# Designing a nanobody against an ABM domain-containing protein

Target, an ABM domain-containing protein (possibly one domain of it): MIANTPAPPYYAVIFSSLRTDGDHGYGEAAARMLELAREQPGFLGVESAQEDGLGITVSYWRSEADILAWKQQAEHRAVREQGRATWYSAFQTRVCKVERAYAFQGQ

Starting nanobody, numbered sequentially along the chain: QVQLVESGGGLVQAGGSLRLSCVVSGSIGSSYAMGWYRQAPGKQRELVAAIDSRDSTYYVDSVKGRFTISKDNAKKTVYLQMNSLKPEDTADYFCNLDDSSNGTGDVWGQGTQVTVSS

Folding the sequences together gives this model.
């Protein structure tokens, strides 16, 4: 699903990750985090894709303050720690400002 | 510059209660989160409870219903009320501060020992 974001400017958080073997509760935790993120102030949408252990999740936020509050959210913090311990061999997070956006809808 | 000082640990019988305190000294940002971790001998440190800047909380399953995290922003203090203590709660308890908004990152206390006797 392509997120339906408002007109810029807004912010994007790009989370790129390499998974370890096995699920180890990842699927259930990821689903819960998506539900929780949708409830956060400033959440604008999310897009995620995975292939061969590489995962890319882009979340969209109204402000940098909303991103920080999400990073610090207590349940999300616990899941982030579990990821470092269990699910990921590596990851990188990039915070970006979206200044322009263009869309196409085919017929 | 930012320091965390834990207190309130000690020896208690199973079924008893303790209240841990963690006082933050130094300059911190307006948006921060705190947590309690524990580490038993020979085991990895685990997150026990967390509270964020919007007062949302988390508890590891083994302490749900027995432990309560709270904070007092005016005193820059976080608490862990530990009730119905069990011998398996025996560990060093560490306070943690996430003050990323102020560029400080994670800050750790020195820890306080909790020993629960049977």
């Amino acid at each position: 699903m392509i997120a339906n974001t408002p007109a810029p400017p807004y912010y994007a958080v790009i989370f790129s990750s390499l998974r370890t073997d096995g699920d180890h509760g990842y699927g259930e935790a990821a689903a819960r985090m998506l539900e929780l993120a949708r409830e956060q102030p400033g959440f604008l949408g999310v897009e995620s894709a995975q292939e061969d252990g590489l995962g890319i999740t882009v979340s969209y936020w109204r402000s940098e303050a909303d991103i920080l509050a999400w990073k610090q959210q207590a349940e999300h913090r616990a899941v982030r720690e579990q990821g470092r311990a269990t699910w990921y061999s590596a990851f990188q997070t990039r915070v970006c400002k979206v200044e322009r956006a263009y869309a196409f809808q085919g017929q | 510059q930012v320091q965390l000082v834990e207190s309130g640990g000690g020896l208690v019988q199973a079924g008893g209660s303790l209240r841990l305190s963690c006082v933050v000294s130094g300059s911190i940002g307006s948006s921060y989160a705190m947590g309690w971790y524990r580490q038993a001998p020979g085991k990895q440190r685990e997150l026990v409870a967390a509270i964020d800047s919007r007062d949302s909380t988390y508890y590891v399953d083994s302490v749900k219903g027995r432990f309560t995290i709270s904070k007092d922003n005016a005193k820059k203090t976080v608490y862990l009320q530990m009730n119905s203590l069990k011998p398996e709660d025996t560990a060093d308890y560490f306070c943690n501060l996430d003050d990323s908004s102020n560029g400080t990152g994670d800050v750790w206390g020195q820890g306080t020992q909790v020993t629960v006797s049977s």

The structures and binding effects here are model predictions, and experiments might show something different.

## Design 1: Ser53Trp

The starting nanobody, our first working design, has no reliable placement on the target, so its CDR2 residue Ser53 has no known partners. What does a bulky tryptophan do here?

Result: Predicted affinity decreases. The placement remains uncertain, leaving no contacts to explain the drop.

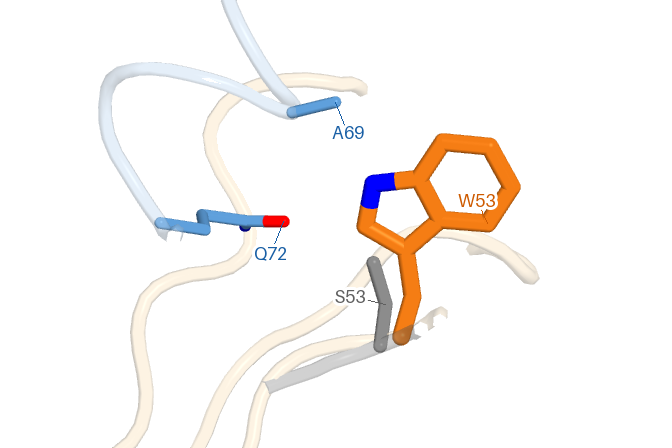
Ser53Trp with target Ala69 and Gln72, showing the old side chain in gray, the new one in orange and target residues in blue. Only one of the repeated predictions is pictured each time, with dashes for its possible hydrogen bonds; a bond that most other predictions lack is treated as absent in the text.

## Design 2: Arg54Asp

Arg54, also in CDR2, has no established contacts either. What happens when its positive charge becomes negative?

Result: The mutation is expected to hurt. The nanobody still lacks a dependable position, so the cause is unclear.

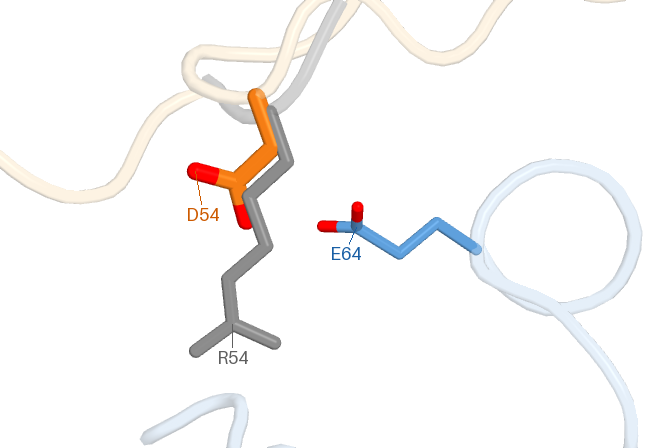
Arg54Asp with target Glu64, the old binder overlaid on the new pose.

## Design 3: Ser31Asn

Ser31 lies in CDR1, with its partners undetermined. How does a larger polar side chain fare?

Result: Predicted affinity is lower, and no trustworthy interface emerges to show why.

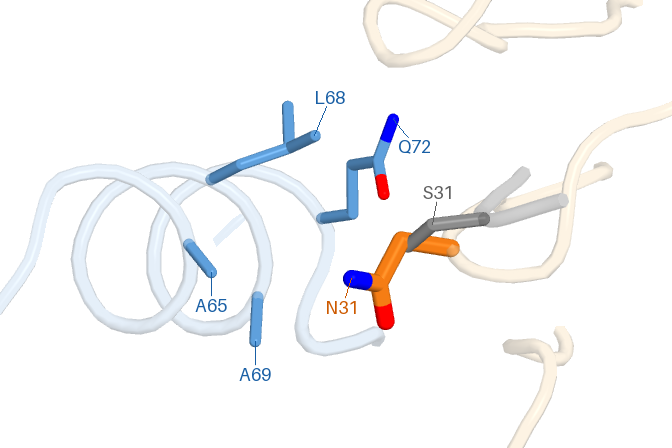
Ser31Asn with target Ala65, Leu68, Ala69 and Gln72.

## Design 4: Arg54Glu

Glutamate reaches farther than aspartate. How does it do in place of Arg54, whose contacts are still unknown?

Result: This design is expected to be a weaker binder, and its placement is unresolved. Both acids hurt, which suggests that this position disfavors negative charge or needs something arginine supplies.

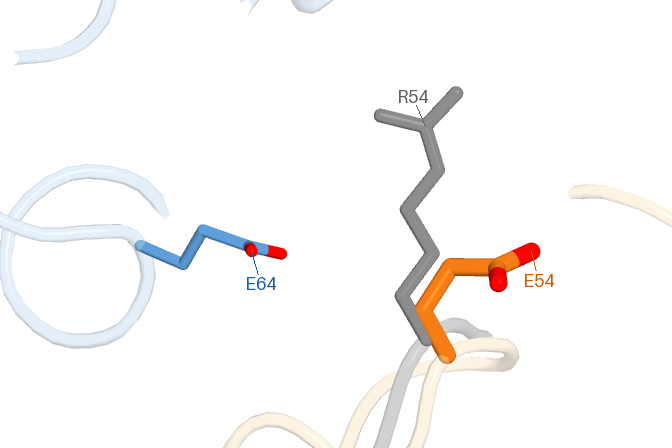
Arg54Glu with target Glu64, the old binder overlaid on the new pose.

## Design 5: Ala50Ser

Ala50, at the start of CDR2, has no assignable contacts. What does adding a hydroxyl do?

Result: Predicted affinity decreases. With the binding geometry still in doubt, the loss goes unexplained.

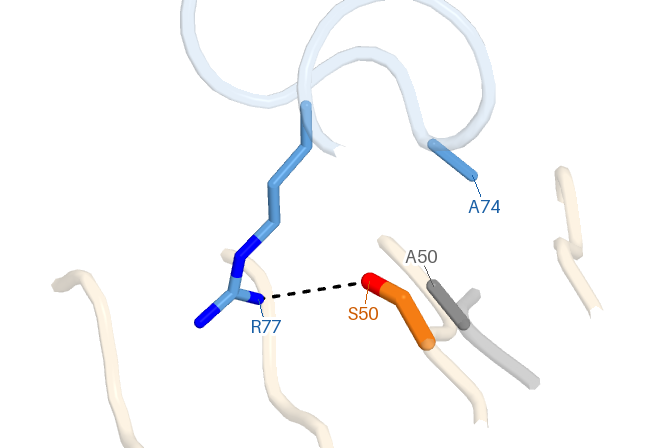
Ala50Ser with target Ala74 and Arg77.

## Design 6: Ser56Asn

Ser56 is another CDR2 residue without known partners. What follows from exchanging its hydroxyl for an amide?

Result: Predicted affinity increases, and this becomes the working design. The nanobody now has a credible placement, with Asn56 grazing target Gln73 and Ala74, where a loop meets a helix. The longer side chain may help seat CDR2, though such light contact hardly accounts for the gain.

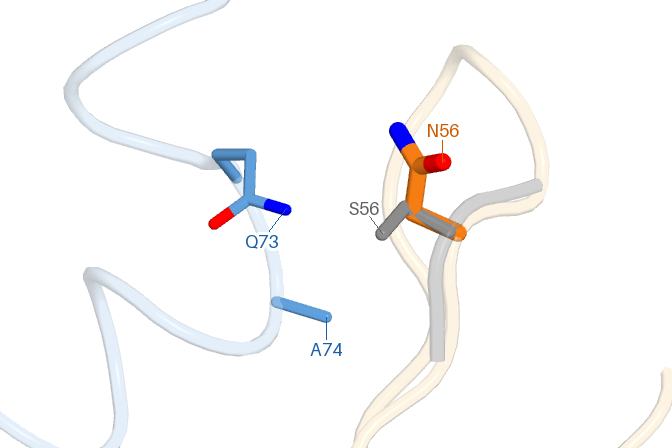
Ser56Asn with target Gln73 and Ala74.

## Design 7: Ala33Ser

In CDR1, Ala33 rests against the target's helical Gln72. How does serine compare?

Result: Predicted affinity is about the same, so Ala33 stays. Ser33 keeps the Gln72 contact, presses against target Arg77 and hydrogen-bonds to it, including through the backbone. Binder Ser31 gains a bond to the backbone of target Ala69, while binder Asp98 loses its backbone bond to Gln72. That loss and the cost of shedding water may cancel the gains.

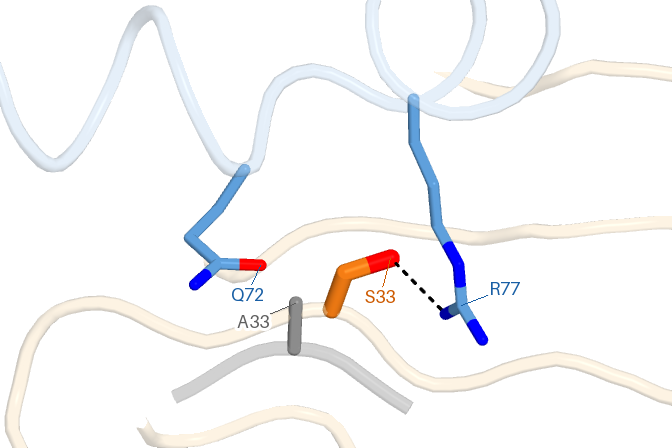
Ala33Ser with target Gln72 and Arg77.

## Design 8: Gly35Pro

Gly35, at the end of CDR1, only brushes target Arg77. What does a rigid proline ring do there?

Result: The new design is expected to be a stronger binder and becomes the working design. Pro35 sits against Arg77, and binder Asp98 forms a salt bridge with that arginine. Binder Ser31 and Asn56 settle against target Leu68 and Gln73, respectively, while Ala50 loses contact with target Ala74 and Asp98 loses its backbone bond to Gln72. The ring probably fills space beside the arginine and steadies it for charge pairing.

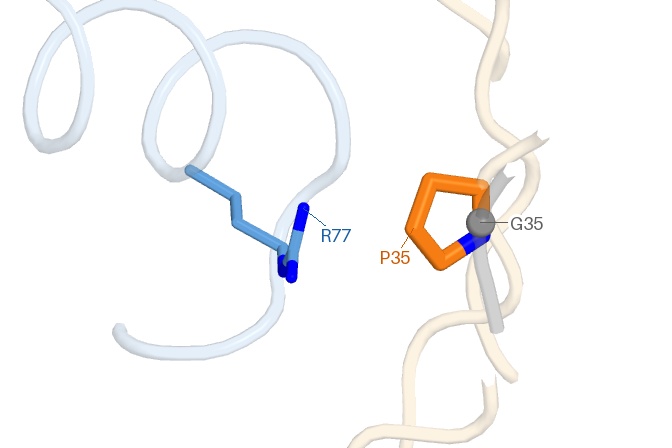
Gly35Pro with target Arg77.

## Design 9: Ser101Tyr

Ser101 in CDR3 makes no lasting contact with the target. What is the effect of an aromatic side chain here?

Result: Predicted affinity is far lower, and the nanobody loses its defined placement. Contacts offer no explanation, though tyrosine's bulk might disturb the loop.

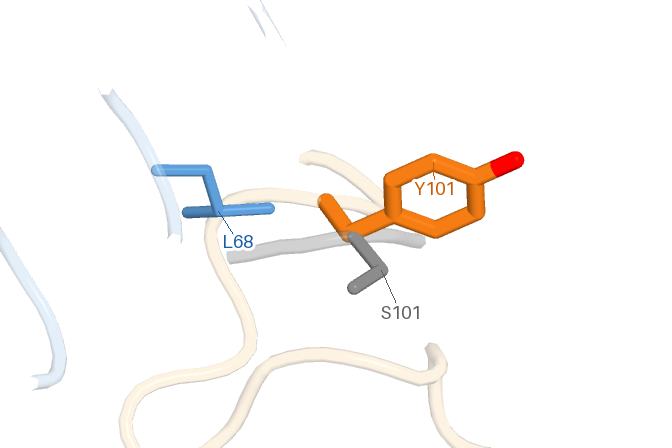
Ser101Tyr with target Leu68.

## Design 10: Asp98Ser

Asp98 in CDR3 lies against target Gln72, hydrogen-bonds to it and forms the salt bridge with Arg77. How does a small, neutral serine fare?

Result: The mutation is expected to hurt badly, and the complex can no longer be modelled reliably. Serine cannot balance the arginine's charge, which is the likely cause.

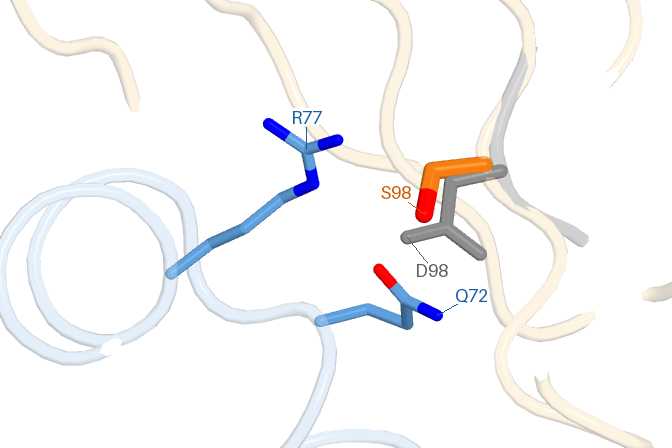
Asp98Ser with target Gln72 and Arg77, the variant overlaid on the earlier design's pose.

## Design 11: Tyr32Thr

Tyr32 in CDR1 makes only glancing contact with target Gln72. What happens with the smaller, branched threonine?

Result: Predicted affinity decreases sharply, and the placement becomes uncertain. So light a contact does not explain this; tyrosine may instead support the shape of CDR1.

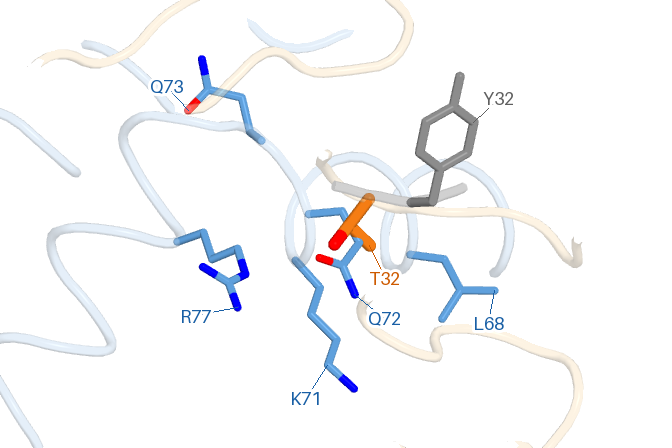
Tyr32Thr with target Leu68, Lys71, Gln72, Gln73 and Arg77, the variant overlaid on the earlier design's pose.

## Design 12: Asp98Thr

Threonine offers a hydroxyl and a methyl group. How does it compare with Asp98, the partner of target Gln72 and Arg77?

Result: This is expected to be a much weaker binder, with no dependable placement. Two neutral replacements now behave alike, pointing to the carboxylate as the important feature.

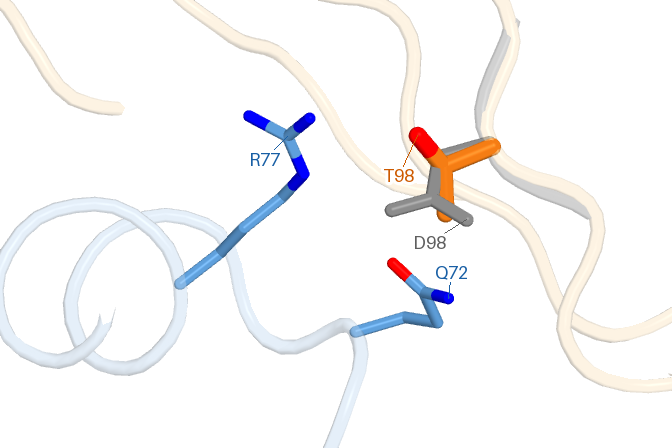
Asp98Thr with target Gln72 and Arg77, the variant overlaid on the earlier design's pose.

## Design 13: Tyr32Trp

Tyr32 just reaches target Gln72. What does a larger aromatic side chain do in its place?

Result: Predicted affinity is much lower. Gln72 gains hydrogen bonds from the backbones of binder Trp32, Ser31 and Asp98, and from the Ser31 side chain. However, binder Asp52, Asp98 and Ser100 lose their close fit against target Ala74, Gln72 and Leu68, respectively. These exchanges do not clearly explain so large a drop. Since smaller and larger replacements both hurt, tyrosine's particular shape probably matters.

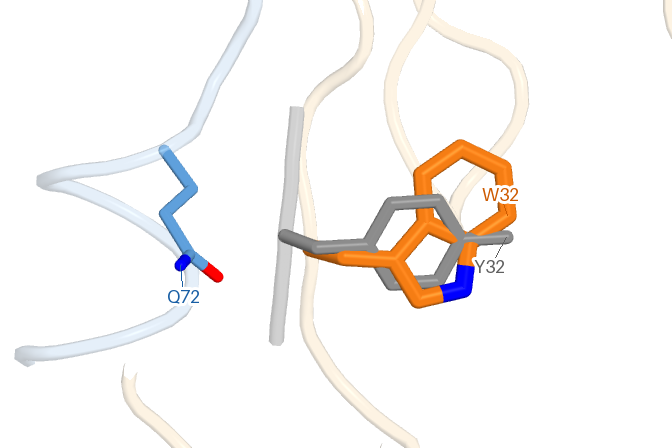
Tyr32Trp with target Gln72.

## Design 14: Thr57Glu

Thr57 in CDR2 skims target Ala74. What does a negative charge do here?

Result: Predicted affinity is essentially unchanged, and Thr57 is kept. Glu57 touches Ala74 just as lightly, suggesting a peripheral position. Binder Arg54 gains a salt bridge with target Asp66, without evident net benefit.

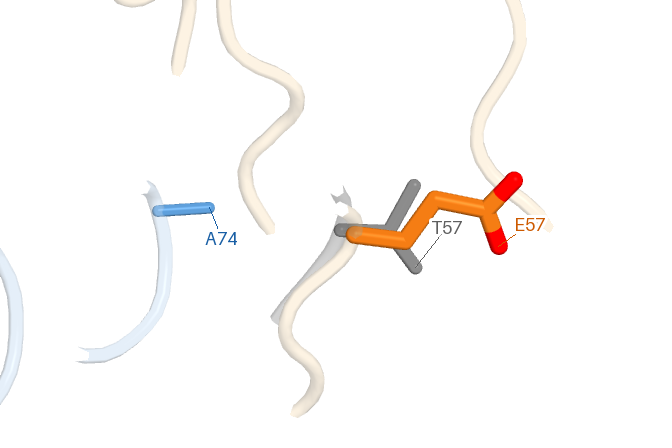
Thr57Glu with target Ala74.

## Design 15: Ser100Gly

Ser100 in CDR3 rests on target Leu68 and hydrogen-bonds to Gln72. What follows from removing its side chain?

Result: Predicted affinity is higher, making this the working design. Gly100 only grazes those two residues, but Gln72 gains hydrogen bonds from binder Ser31 and the backbones of Tyr32 and Asp98. Asp98 gives up its earlier side-chain bond and close fit with Gln72, and binder Asp52 no longer packs against target Ala74. Glycine may let the loops settle around Gln72 with less strain. Similar bonds appear with Tyr32Trp, so they alone cannot explain the gain.

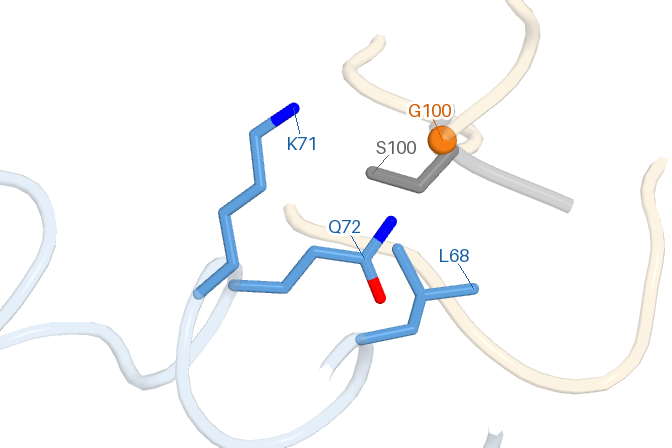
Ser100Gly with target Leu68, Lys71 and Gln72.

## Design 16: Ala33Ser

Ala33 still lies against target Gln72, in a nanobody that now carries Pro35 and Gly100. How does serine fare in this setting?

Result: Predicted affinity decreases steeply, and Ala33 stays. Ser33 contacts Gln72 but makes none of the bonds to Arg77 seen in Design 7. Its hydroxyl may now be buried without a partner. The mutation's effect depends on its surroundings, although the roles of Pro35 and Gly100 cannot be separated.

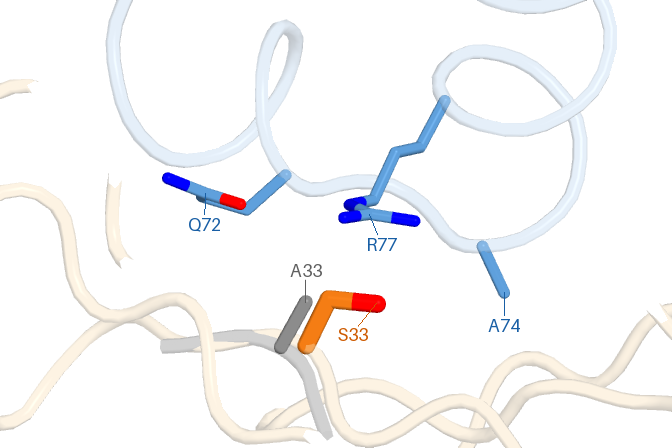
Ala33Ser with target Gln72, Ala74 and Arg77.

## The final design

The best overall is Design 15, carrying Gly35Pro + Ser56Asn + Ser100Gly. Its predicted affinity is far higher than that of the starting nanobody, and its modelled interface is moderately certain.

Final sequence: QVQLVESGGGLVQAGGSLRLSCVVSGSIGSSYAMPWYRQAPGKQRELVAAIDSRDNTYYVDSVKGRFTISKDNAKKTVYLQMNSLKPEDTADYFCNLDDGSNGTGDVWGQGTQVTVSS

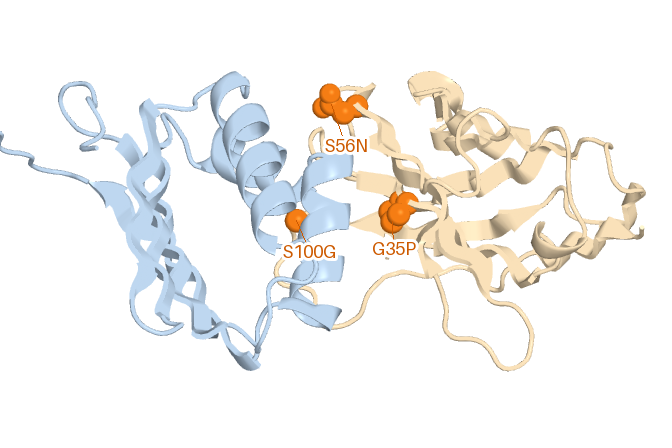
The whole final complex, with the target in pale blue, the binder in pale orange and side chains that differ from the start as orange spheres.

## What this target wants from a binder

The predictions favor a binder organized around target Arg77 and Gln72, on a mostly helical surface. Arg77 suits a negative charge at binder position 98 and a compact proline at 35, with hydrogen bonds from Asn96 and framework Tyr37. Gln72 suits small residues and accessible backbone: it bonds to binder Ser31 and the backbones of Tyr32 and Asp98, and rests against Ala33. Glycine is favored over serine at nearby position 100.

CDR2 extends the interface, with Asn56 against target Gln73. Binder Arg54 pairs with target Asp66 and lies against Pro41 and Ala69, which may explain why acids at 54 fare poorly.

Other modelled contacts are untested by mutation. Binder Tyr58 covers target Ala74, Glu75 and Ala78, Leu47 meets Ala78, Tyr37 bonds to Glu81, and Asp52 bonds to the Ala74 backbone.

The predictions disfavor serine or threonine at binder position 98, threonine or tryptophan at 32, tyrosine at 101, and serine at 33 once Pro35 and Gly100 are present. Trp53, Asn31, Ser50 and acids at 54 are also disfavored, though only tested before the nanobody has a reliable placement. Overall, the predictions favor preserving the charge pair at Arg77 and a close fit around Gln72 over simply adding bulk or hydrogen bonds.